User: The target is large ribosomal subunit protein uL30m: MSFFRITLHRSAIGLPTRTRSVLQALGLRRRCQTVFHPVSPQFAGMIFKVKELVRVEEVEHALTKTEMQDERRPEPGFYLEKAVPR

The starting antibody Fv, numbered sequentially along each chain, is: VH: QVQLVQSGAEVKKPGASVKVSCKASGYTFSYSFMHWVRQAPGQGLEWMGRIIVLLNFIKYAPRLQDRVTMTRDTSTSTVYMELSSLRSEDTAVYYCARMLYRGGQYYFYWGQGTTVTVSS VL: DVVMTQSPLSLPVTLGQPASISCKSSQSLVHQYGETMLNWFQQRPGQSPRRLIYEASNKASGVPDRFSGSGSGTDFTLKISRVEAEDVGVYYCMQDLLLPHTFGQGTRLEIK

Predicted structure:
């Protein structure tokens, strides 16, 4: 399974509430934060709505909080509740 | 009703190229993940690649990546698969398949298939 | 590549009786987020495949209740509780955890 690696590289300040809500749903709260989500049509649609604010790449593995700190200094990612073990 | 309509059967000589089209109808084309899968006569299914239409993110099966090209045309709601340097073992039925998420569920639809025959 | 191995490859069944098809993967299909990335497809004679099961156990839209999927990790099973004539065809498991996505060899279900 591939993941979208998504980094917020532009501030959402002054943008419509709709756009900010999409960023919050992706778990992107501040600039330079990176999150991972499964490659799926749902997440592709969300990314498209904020495409001008984010950098996106497709990667094989989601990084853990510790691995992200080793690569750079992002806030910990946010994940969807359905991704929590059942 | 969501449907995928593929281009017609093709007969090719070794060394040629073939370009198969897959036109989507129904739900919004751009939200599709489009896969290509082939089936040689009497054989099982082989995944060739996938395009995330909305983002134009493409992944190919490593065995085929040097010979396969996938493209999209959003104005006609069509994806294309082109396979070059054809060999006799490329004789197969080529399917496009569409994955999309709607109403909290995943849907997976297949085209009718396109027969490509490579004969010397 | 993840190797998907099905058994049996040929499955003659009496109408109204249950059928069971096994699929084994060469490595775990459990996603980092906990979901199991295993699908079942049905291909009736002369037709395109259709998806029956996704994520190991979820029935796709329009799939009769007699079909069910189970299993975890590397061992998976498709069951048909009461085989009907329209169930004749070839059944494939497929993993979509890793690229390239890979299919089992297929199991041909026939009515005795």
């Amino acid at each position: 399974m591939s993941f979208f690696r998504i980094t917020l590289h532009r501030s959402a300040i002054g943008l419509p509430t709709r756009t900010r809500s999409v960023l919050q749903a992706l778990g992107l709260r501040r600039r330079c934060q990176t999150v991972f989500h499964p490659v799926s049509p749902q997440f592709a649609g969300m990314i498209f709505k904020v495409k001008e604010l984010v950098r996106v790449e497709e990667v094989e593995h989601a990084l853990t909080k510790t691995e992200m700190q080793d690569e750079r200094r992002p806030e910990p990612g946010f994940y969807l509740e359905k991704a929590v073990p059942r | 009703q969501v449907q995928l309509v593929q281009s017609g059967a093709e007969v090719k000589k070794p060394g040629a190229s073939v370009k198969v089209s897959c036109k989507a109808s129904g739900y919004t084309f751009s939200y599709s993940f489009m896969h290509w899968v082939r089936q040689a006569p009497g054989q099982g299914l082989e995944w060739m690649g996938r395009i995330i239409v909305l983002l134009n993110f493409i992944k190919y099966a490593p065995r085929l990546q040097d010979r396969v090209t996938m493209t999209r045309d959003t104005s006609t709601s069509t994806v294309y698969m082109e396979l070059s340097s054809l060999r006799s073992e490329d004789t197969a039925v080529y399917y496009c398949a569409r994955m999309l998420y709607r109403g909290g569920q995943y849907y997976f639809y297949w085209g009718q298939g396109t027969t490509v025959t490579v004969s010397s | 590549d993840v190797v998907m191995t099905q058994s049996p490859l040929s499955l003659p069944v009496t109408l109204g009786q249950p059928a069971s098809i096994s699929c084994k993967s060469s490595q775990s299909l459990v996603h980092q987020y906990g979901e199991t990335m295993l699908n079942w497809f049905q291909q009736r004679p002369g037709q395109s495949p259709r998806r029956l099961i996704y994520e190991a156990s979820n029935k796709a839209s329009g799939v009769p209740d007699r079909f069910s999927g189970s299993g975890s990790g590397t061992d998976f099973t498709l069951k048909i509780s009461r085989v009907e004539a329209e169930d004749v065809g070839v059944y494939y498991c497929m993993q979509d955890l890793l690229l390239p996505h890979t299919f089992g060899q297929g199991t041909r279900l026939e009515i005795k």

All structures and mutation effects here are computed predictions, not measurements.

VL E35, in CDR-L1, has no steady contact with the target. True or false: relative to the starting sequence, VL E35M is predicted to favor binding.

Advisor: False; predicted binding is about the same, so the parent sequence stays. Methionine finds no lasting contact either, which probably explains why removing the charge matters little.

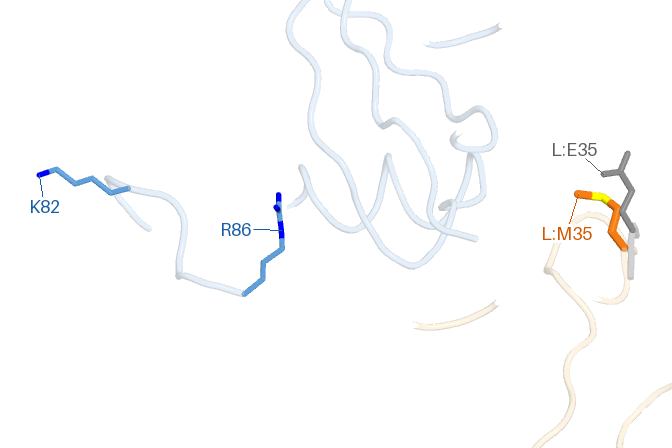
VL E35M near target K82 and R86, with the old side chain gray, the new one orange and target residues blue. Dashes in these pictures mark polar contacts in a single prediction; only those that persist from model to model count as bonds in the text.

User: In CDR-L3, VL L97 rests against target M1 and shares a backbone hydrogen bond with it, while VL L99 grazes target S2 and E60. Would VL L97W with VL L99E strengthen the modelled grip?

Advisor: No, the predicted grip is far weaker, and both leucines stay. The mutant cannot be placed reliably, so its contacts are unknown. Either the bulky ring or a negative charge near target E60 could be responsible.

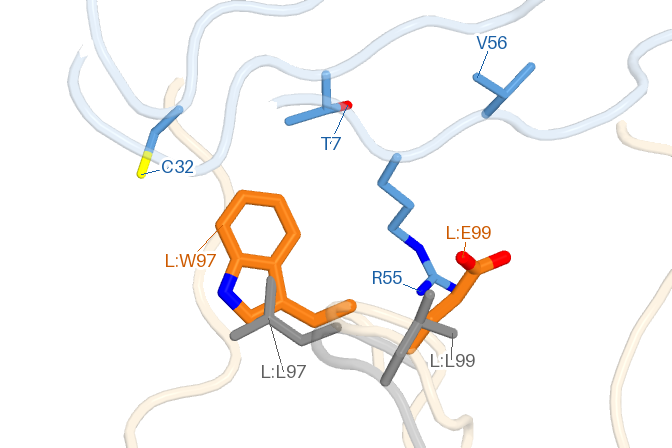
VL L97W and L99E with target T7, C32, R55 and V56, the old binder overlaid on the new pose.

User: VH R50, in CDR-H2, forms a salt bridge with target E58, and VL D96, in CDR-L3, brushes target M1. Before I order VH R50N with VL D96V, does the pair hurt predicted binding?

Advisor: Yes, predicted binding suffers badly, and the pair is dropped. No dependable pose emerges. Asparagine is too short and too neutral to replace the salt bridge, a plausible cause, although the VL mutation may contribute.

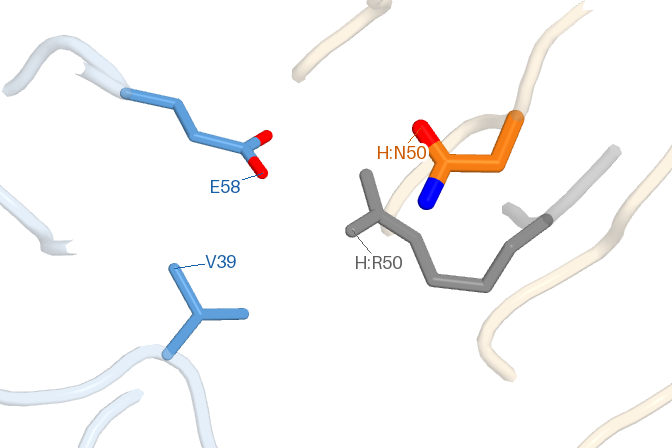
VH R50N with target V39 and E58.

User: VH L100, in CDR-H3, only skims target P41, while VL H31, in CDR-L1, lies against target M1 and F3. True or false: VH L100F with VL H31D is expected to favor binding.

Advisor: False; predicted binding is essentially unaffected, and the parent sequence stands. VH F100 still skims target P41, and VL D31 touches only target M1. The pose shifts: VH Y31 meets target F48, and VH K59 forms a salt bridge with target E60. Meanwhile VH L55 leaves target A44, VL Y33 leaves target F3, and VL Q32 loses its hydrogen bond to target A62. The gains and losses may cancel.

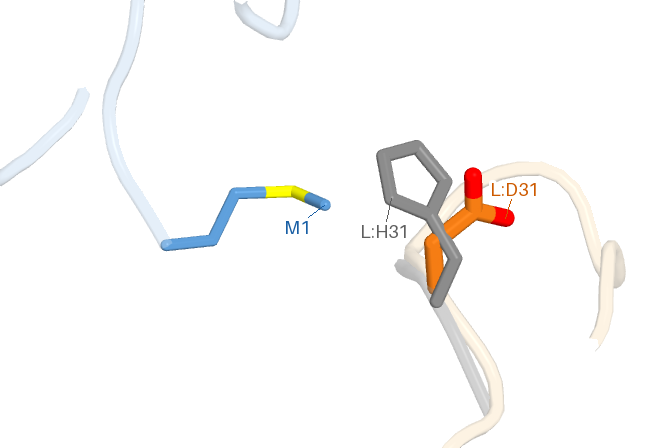
VL H31D with target M1, the old binder overlaid on the new pose.

User: VL Q32 contacts target F3, H61 and A62, hydrogen bonding to the backbone of the last. Would VL Q32P strengthen the predicted grip?

Advisor: Yes, it strengthens predicted binding and enters the parent sequence. Proline sits against target M1, while VH Y31 gains target F48 and VH K59 pairs with target E60. VH L55 loses target A44, VL Y33 loses target F3, and the backbone bond between VL L97 and target M1 goes. A compact nonpolar residue may let the loop settle more comfortably.

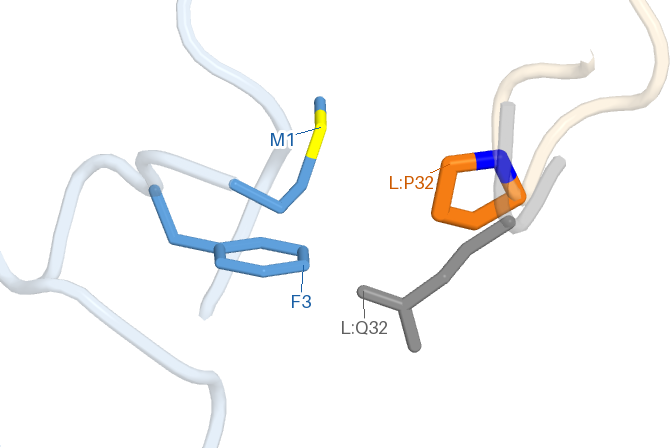
VL Q32P with target M1 and F3, the old binder overlaid on the new pose.

User: In CDR-H2, VH L54 touches target F48 and VH L55 touches target F4. Before I order VH L54M with VH L55I, are they expected to hurt binding?

Advisor: Yes, predicted binding falls sharply, so neither is kept. VH M54 reaches target A44 and F48, and VH I55 still meets target F4. These contacts do not explain the drop, and neither mutation can be blamed alone.

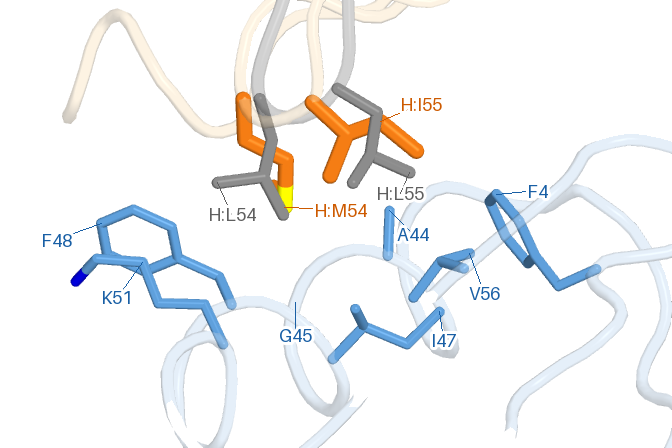
VH L54M and L55I with target F4, A44, I47, F48 and V56.

User: True or false: relative to the parent sequence, VH L54F, replacing the leucine against target F48, would favor modelled binding.

Advisor: True; predicted binding improves, and the mutation is carried forward. Phenylalanine spreads across target A44, I47, F48 and K51. Its broad, flat ring probably covers this largely nonpolar helical surface better than leucine does.

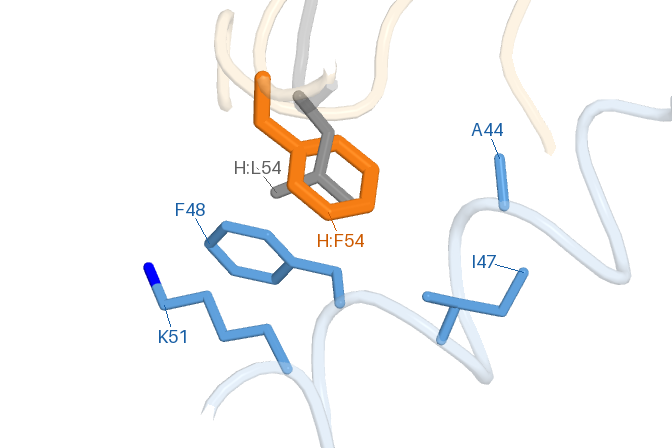
VH L54F with target A44, I47, F48 and K51.

User: VH F33, in CDR-H1, nestles against target V39, S40, P41 and A44. Would VH F33R tighten the predicted hold?

Advisor: No, it greatly weakens the predicted hold, and phenylalanine stays. The mutant has no trustworthy pose. Arginine likely brings a charge into a patch that offers nothing to balance it.

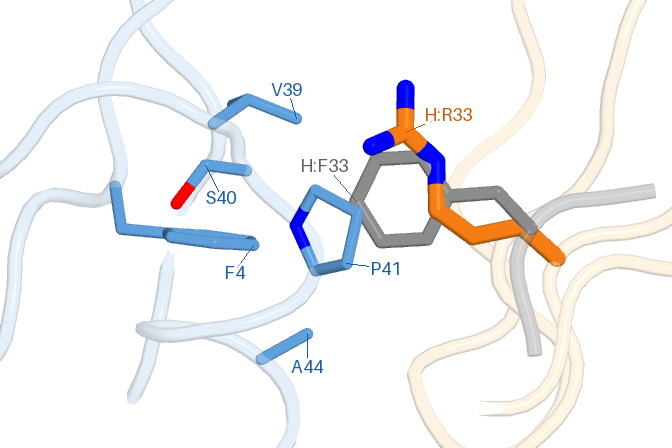
VH F33R with target F4, V39, S40, P41 and A44.

User: VH R50 pairs with target E58. Before I put VH R50M on the order sheet, does it hurt predicted binding?

Advisor: Yes, predicted binding suffers severely, so arginine remains. The placement is too uncertain to read contacts from. Methionine is long but uncharged, and this single mutation supports the inference that the salt bridge matters.

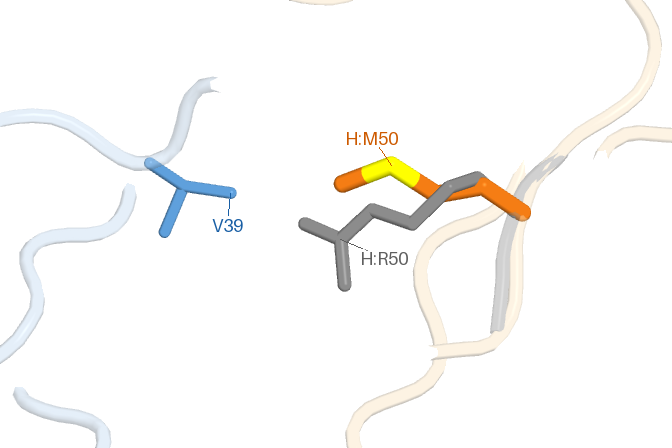
VH R50M with target V39, the old binder overlaid on the new pose.

User: VH F54 covers target A44, I47, F48 and K51. True or false: VH F54K is predicted to favor binding.

Advisor: False; it is predicted to disfavor binding strongly and is set aside. Lysine retains only target F48, while VH S30 loses target F48 and VH Y31 loses target G45. Reduced nonpolar coverage and a positive charge near target K51 are likely reasons.

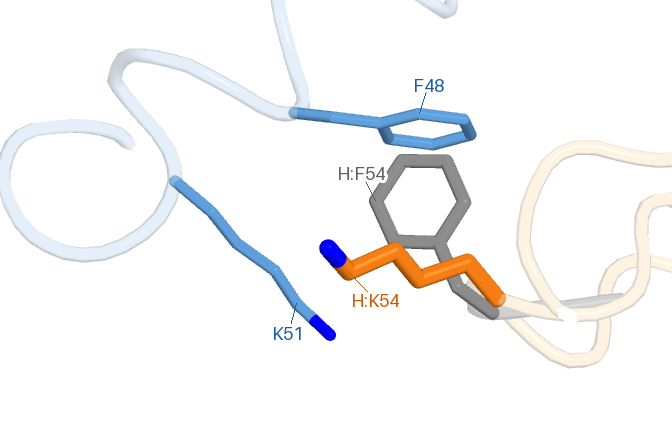
VH F54K with target F48 and K51, the old binder overlaid on the new pose.

User: VL Y33 now hydrogen bonds to the backbone of target F36 and leans on target P38 and F43. Would VL Y33Q strengthen the modelled grip?

Advisor: No, predicted binding stays roughly where it is, and tyrosine is retained. Glutamine keeps only the contact with target F43, suggesting that the ring and its hydrogen bond add little overall.

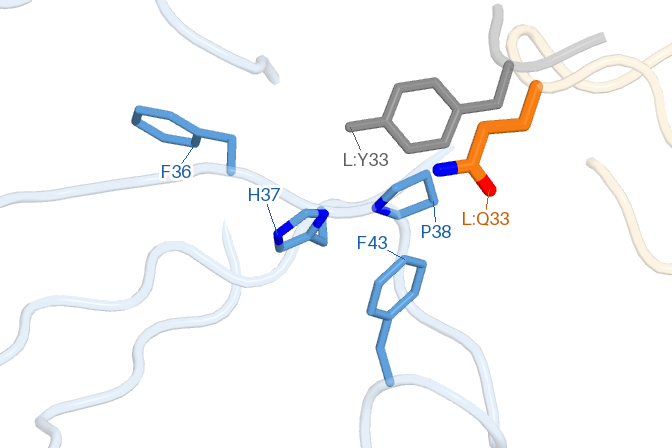
VL Y33Q with target F36, H37, P38 and F43.

User: VH F33 lies against target V39, S40, P41 and A44. Before I order VH F33L, is it expected to hurt binding?

Advisor: No, it is predicted to be essentially neutral, and the parent sequence is unchanged. Leucine touches just target P41, and VH F54 loses target A44. Set beside the arginine mutant, this suggests that nonpolar character matters more here than an aromatic ring.

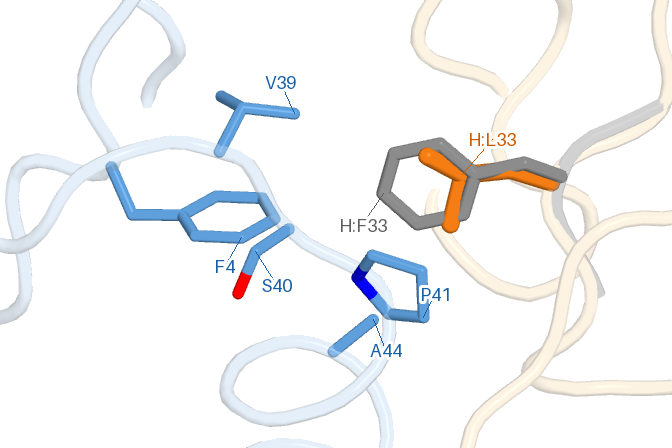
VH F33L with target F4, V39, S40, P41 and A44.

User: In the current parent sequence, VL P32 only grazes target M1. True or false: VL P32V would favor predicted binding.

Advisor: False; predicted binding hardly moves, so proline stays. Valine rests on target F3. Since it does about as well, the advantage over glutamine may come from being small and nonpolar, without requiring proline's rigid backbone.

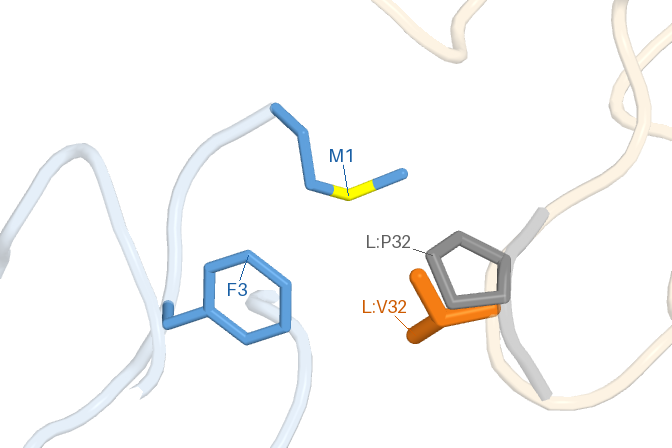
VL P32V with target M1 and F3.

User: Would VH F54I, replacing the ring that spans target A44, I47, F48 and K51, strengthen the computed grip?

Advisor: No, the computed grip is much weaker, and the mutation is dropped. Isoleucine holds target A44 and F48 but misses I47 and K51. VL H31 gains target F3, but VH S30 and Y31 lose target F48, and VH L55 loses target V56. A shorter side chain that branches near the backbone probably fits poorly, despite being hydrophobic.

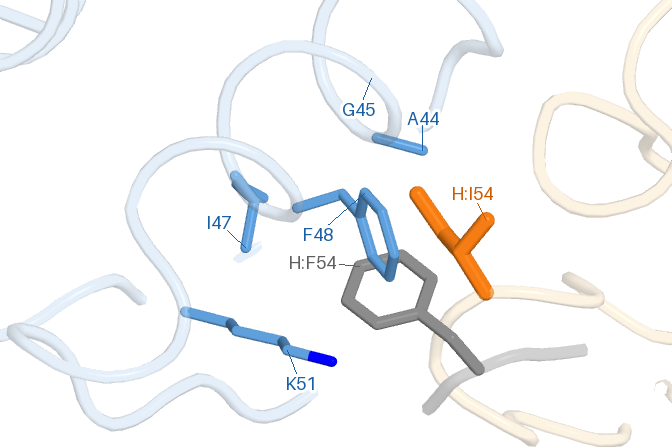
VH F54I with target A44, G45, I47, F48 and K51.

User: VH Y31, in CDR-H1, sits against target G45 and F48. Before VH Y31F goes on the order sheet, does it hurt predicted binding?

Advisor: No, the prediction is about the same, and tyrosine stays. Phenylalanine meets the same target residues, so the hydroxyl appears dispensable.

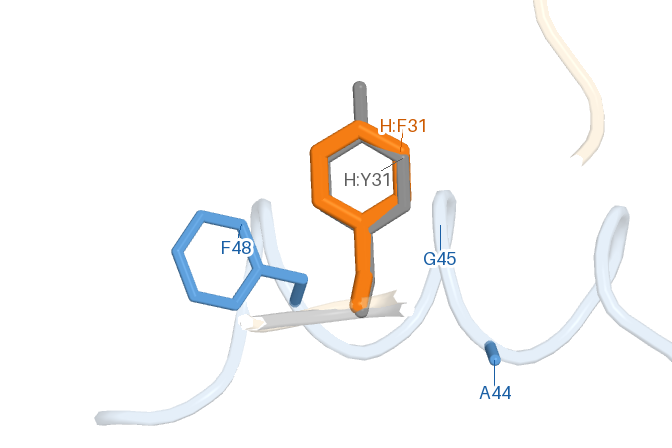
VH Y31F with target A44, G45 and F48.

User: True or false: VH F54W, enlarging the ring on target A44, I47, F48 and K51, is expected to favor binding.

Advisor: False; it is expected to disfavor binding, though less than lysine or isoleucine, and phenylalanine remains. Tryptophan keeps target I47, F48 and K51 but loses A44. An aromatic ring seems to suit this helix, but the larger one may not seat as snugly.

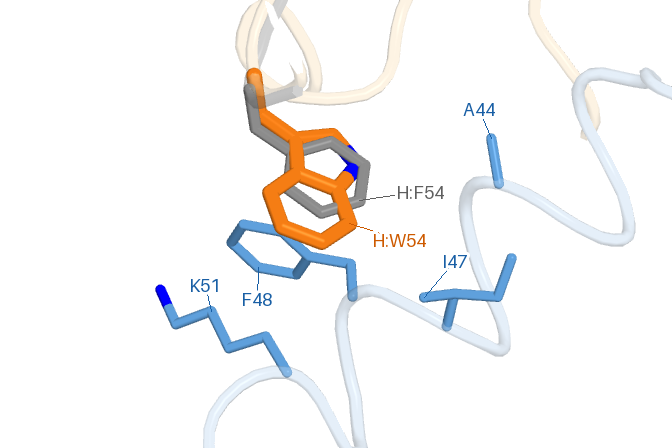
VH F54W with target A44, I47, F48 and K51.

User: VH L55 touches target F4 and V56. VH Y106, in CDR-H3, rests on target P41 and hydrogen bonds to target Q42. Would VH L55Y with VH Y106N strengthen the predicted grip?

Advisor: No, the pair weakens the predicted grip and is not kept. VH Y55 contacts target I47 and V56 and hydrogen bonds to the backbone of target F48, while VH N106 has no stable partner. VH Y31 gains target A44, but VH F54 loses target A44 and I47. The cost could come from the lost CDR-H3 contacts, crowding of VH F54, or both.

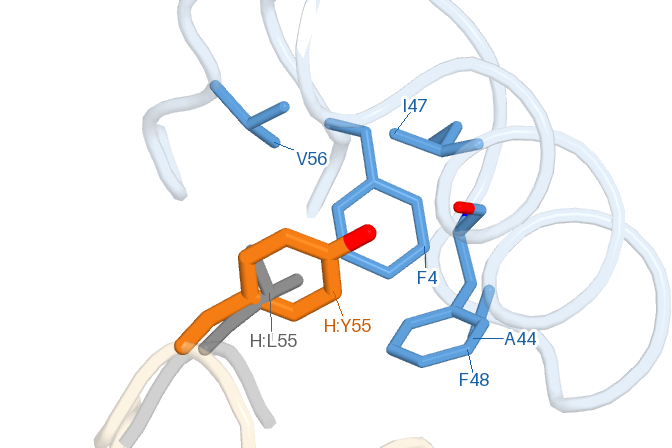
VH L55Y with target F4, A44, I47, F48 and V56.

User: VH L100 still skims target P41, and VL H31 now lies against target P38. Before I order VH L100F with VL H31D on this parent sequence, do they hurt predicted binding?

Advisor: No, they actually help predicted binding, and both are kept. VH F100 makes only glancing contact with target P41, as does VL D31 with target M1 and P38. However, VL P32 gains target F3 and P38, while VH F54 loses target A44. The benefit may be indirect, through a better seated CDR-L1, and cannot be assigned to either mutation. The same pair is neutral in the starting sequence, so its effect seems to depend on VL Q32P, VH L54F or both.

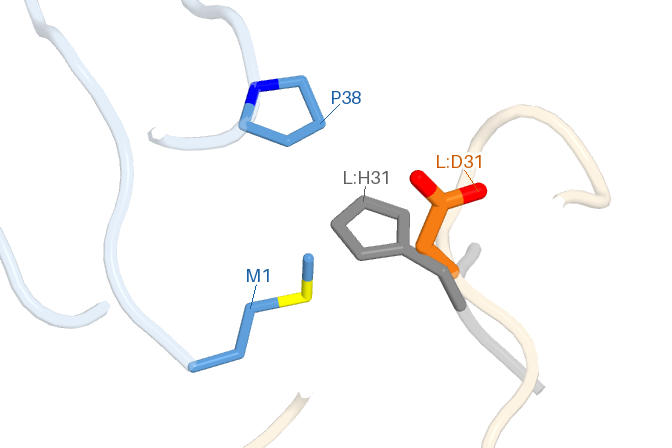
VL H31D with target M1 and P38.

User: Which design ranks highest overall?

Advisor: The one carrying VH L54F, VH L100F, VL H31D and VL Q32P. It has a confidently modelled interface and is predicted to bind far better than the start.

Its sequence is: VH: QVQLVQSGAEVKKPGASVKVSCKASGYTFSYSFMHWVRQAPGQGLEWMGRIIVFLNFIKYAPRLQDRVTMTRDTSTSTVYMELSSLRSEDTAVYYCARMFYRGGQYYFYWGQGTTVTVSS VL: DVVMTQSPLSLPVTLGQPASISCKSSQSLVDPYGETMLNWFQQRPGQSPRRLIYEASNKASGVPDRFSGSGSGTDFTLKISRVEAEDVGVYYCMQDLLLPHTFGQGTRLEIK

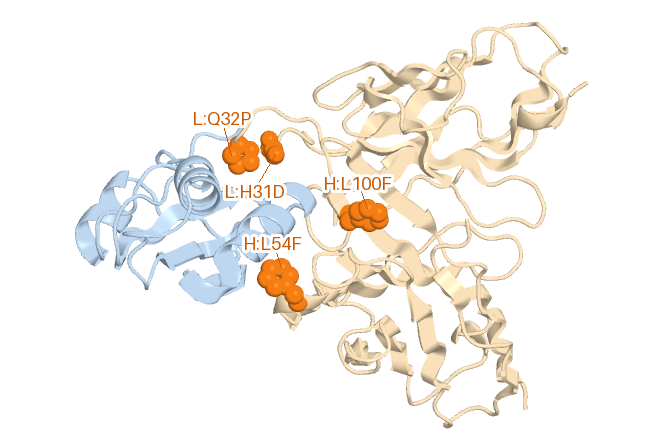
The whole final complex, with the target pale blue, the binder pale orange and side chains that differ from the start as orange spheres.

User: What does this target want from a binder?

Advisor: The predictions favor a nonpolar VH surface flanked by positive charges. VH 54 does best as phenylalanine against target I47, F48 and K51, with tyrosine or phenylalanine alongside at VH 31. VH 33 suits phenylalanine or leucine near target P41, which VH M99, Y101 and Y106 also touch. VH I52, L55 and F57 cover the target strands around F4 and V56. VH R50 pairs with target E58 and appears especially important, while VH K59 pairs with target E60.

On VL, the predictions favor a compact nonpolar residue at 32 and keeping L97 beside target M1, while VL 33 and 35 tolerate the substitutions tried. VL D31 with VH F100 is favored once VL P32 and VH F54 are present.

They argue against removing the charge at VH 50, placing arginine at VH 33, or using lysine, isoleucine or tryptophan at VH 54. Also disfavored, though judged only as pairs, are VH L54M with L55I, VH L55Y with Y106N, and VL L97W with L99E.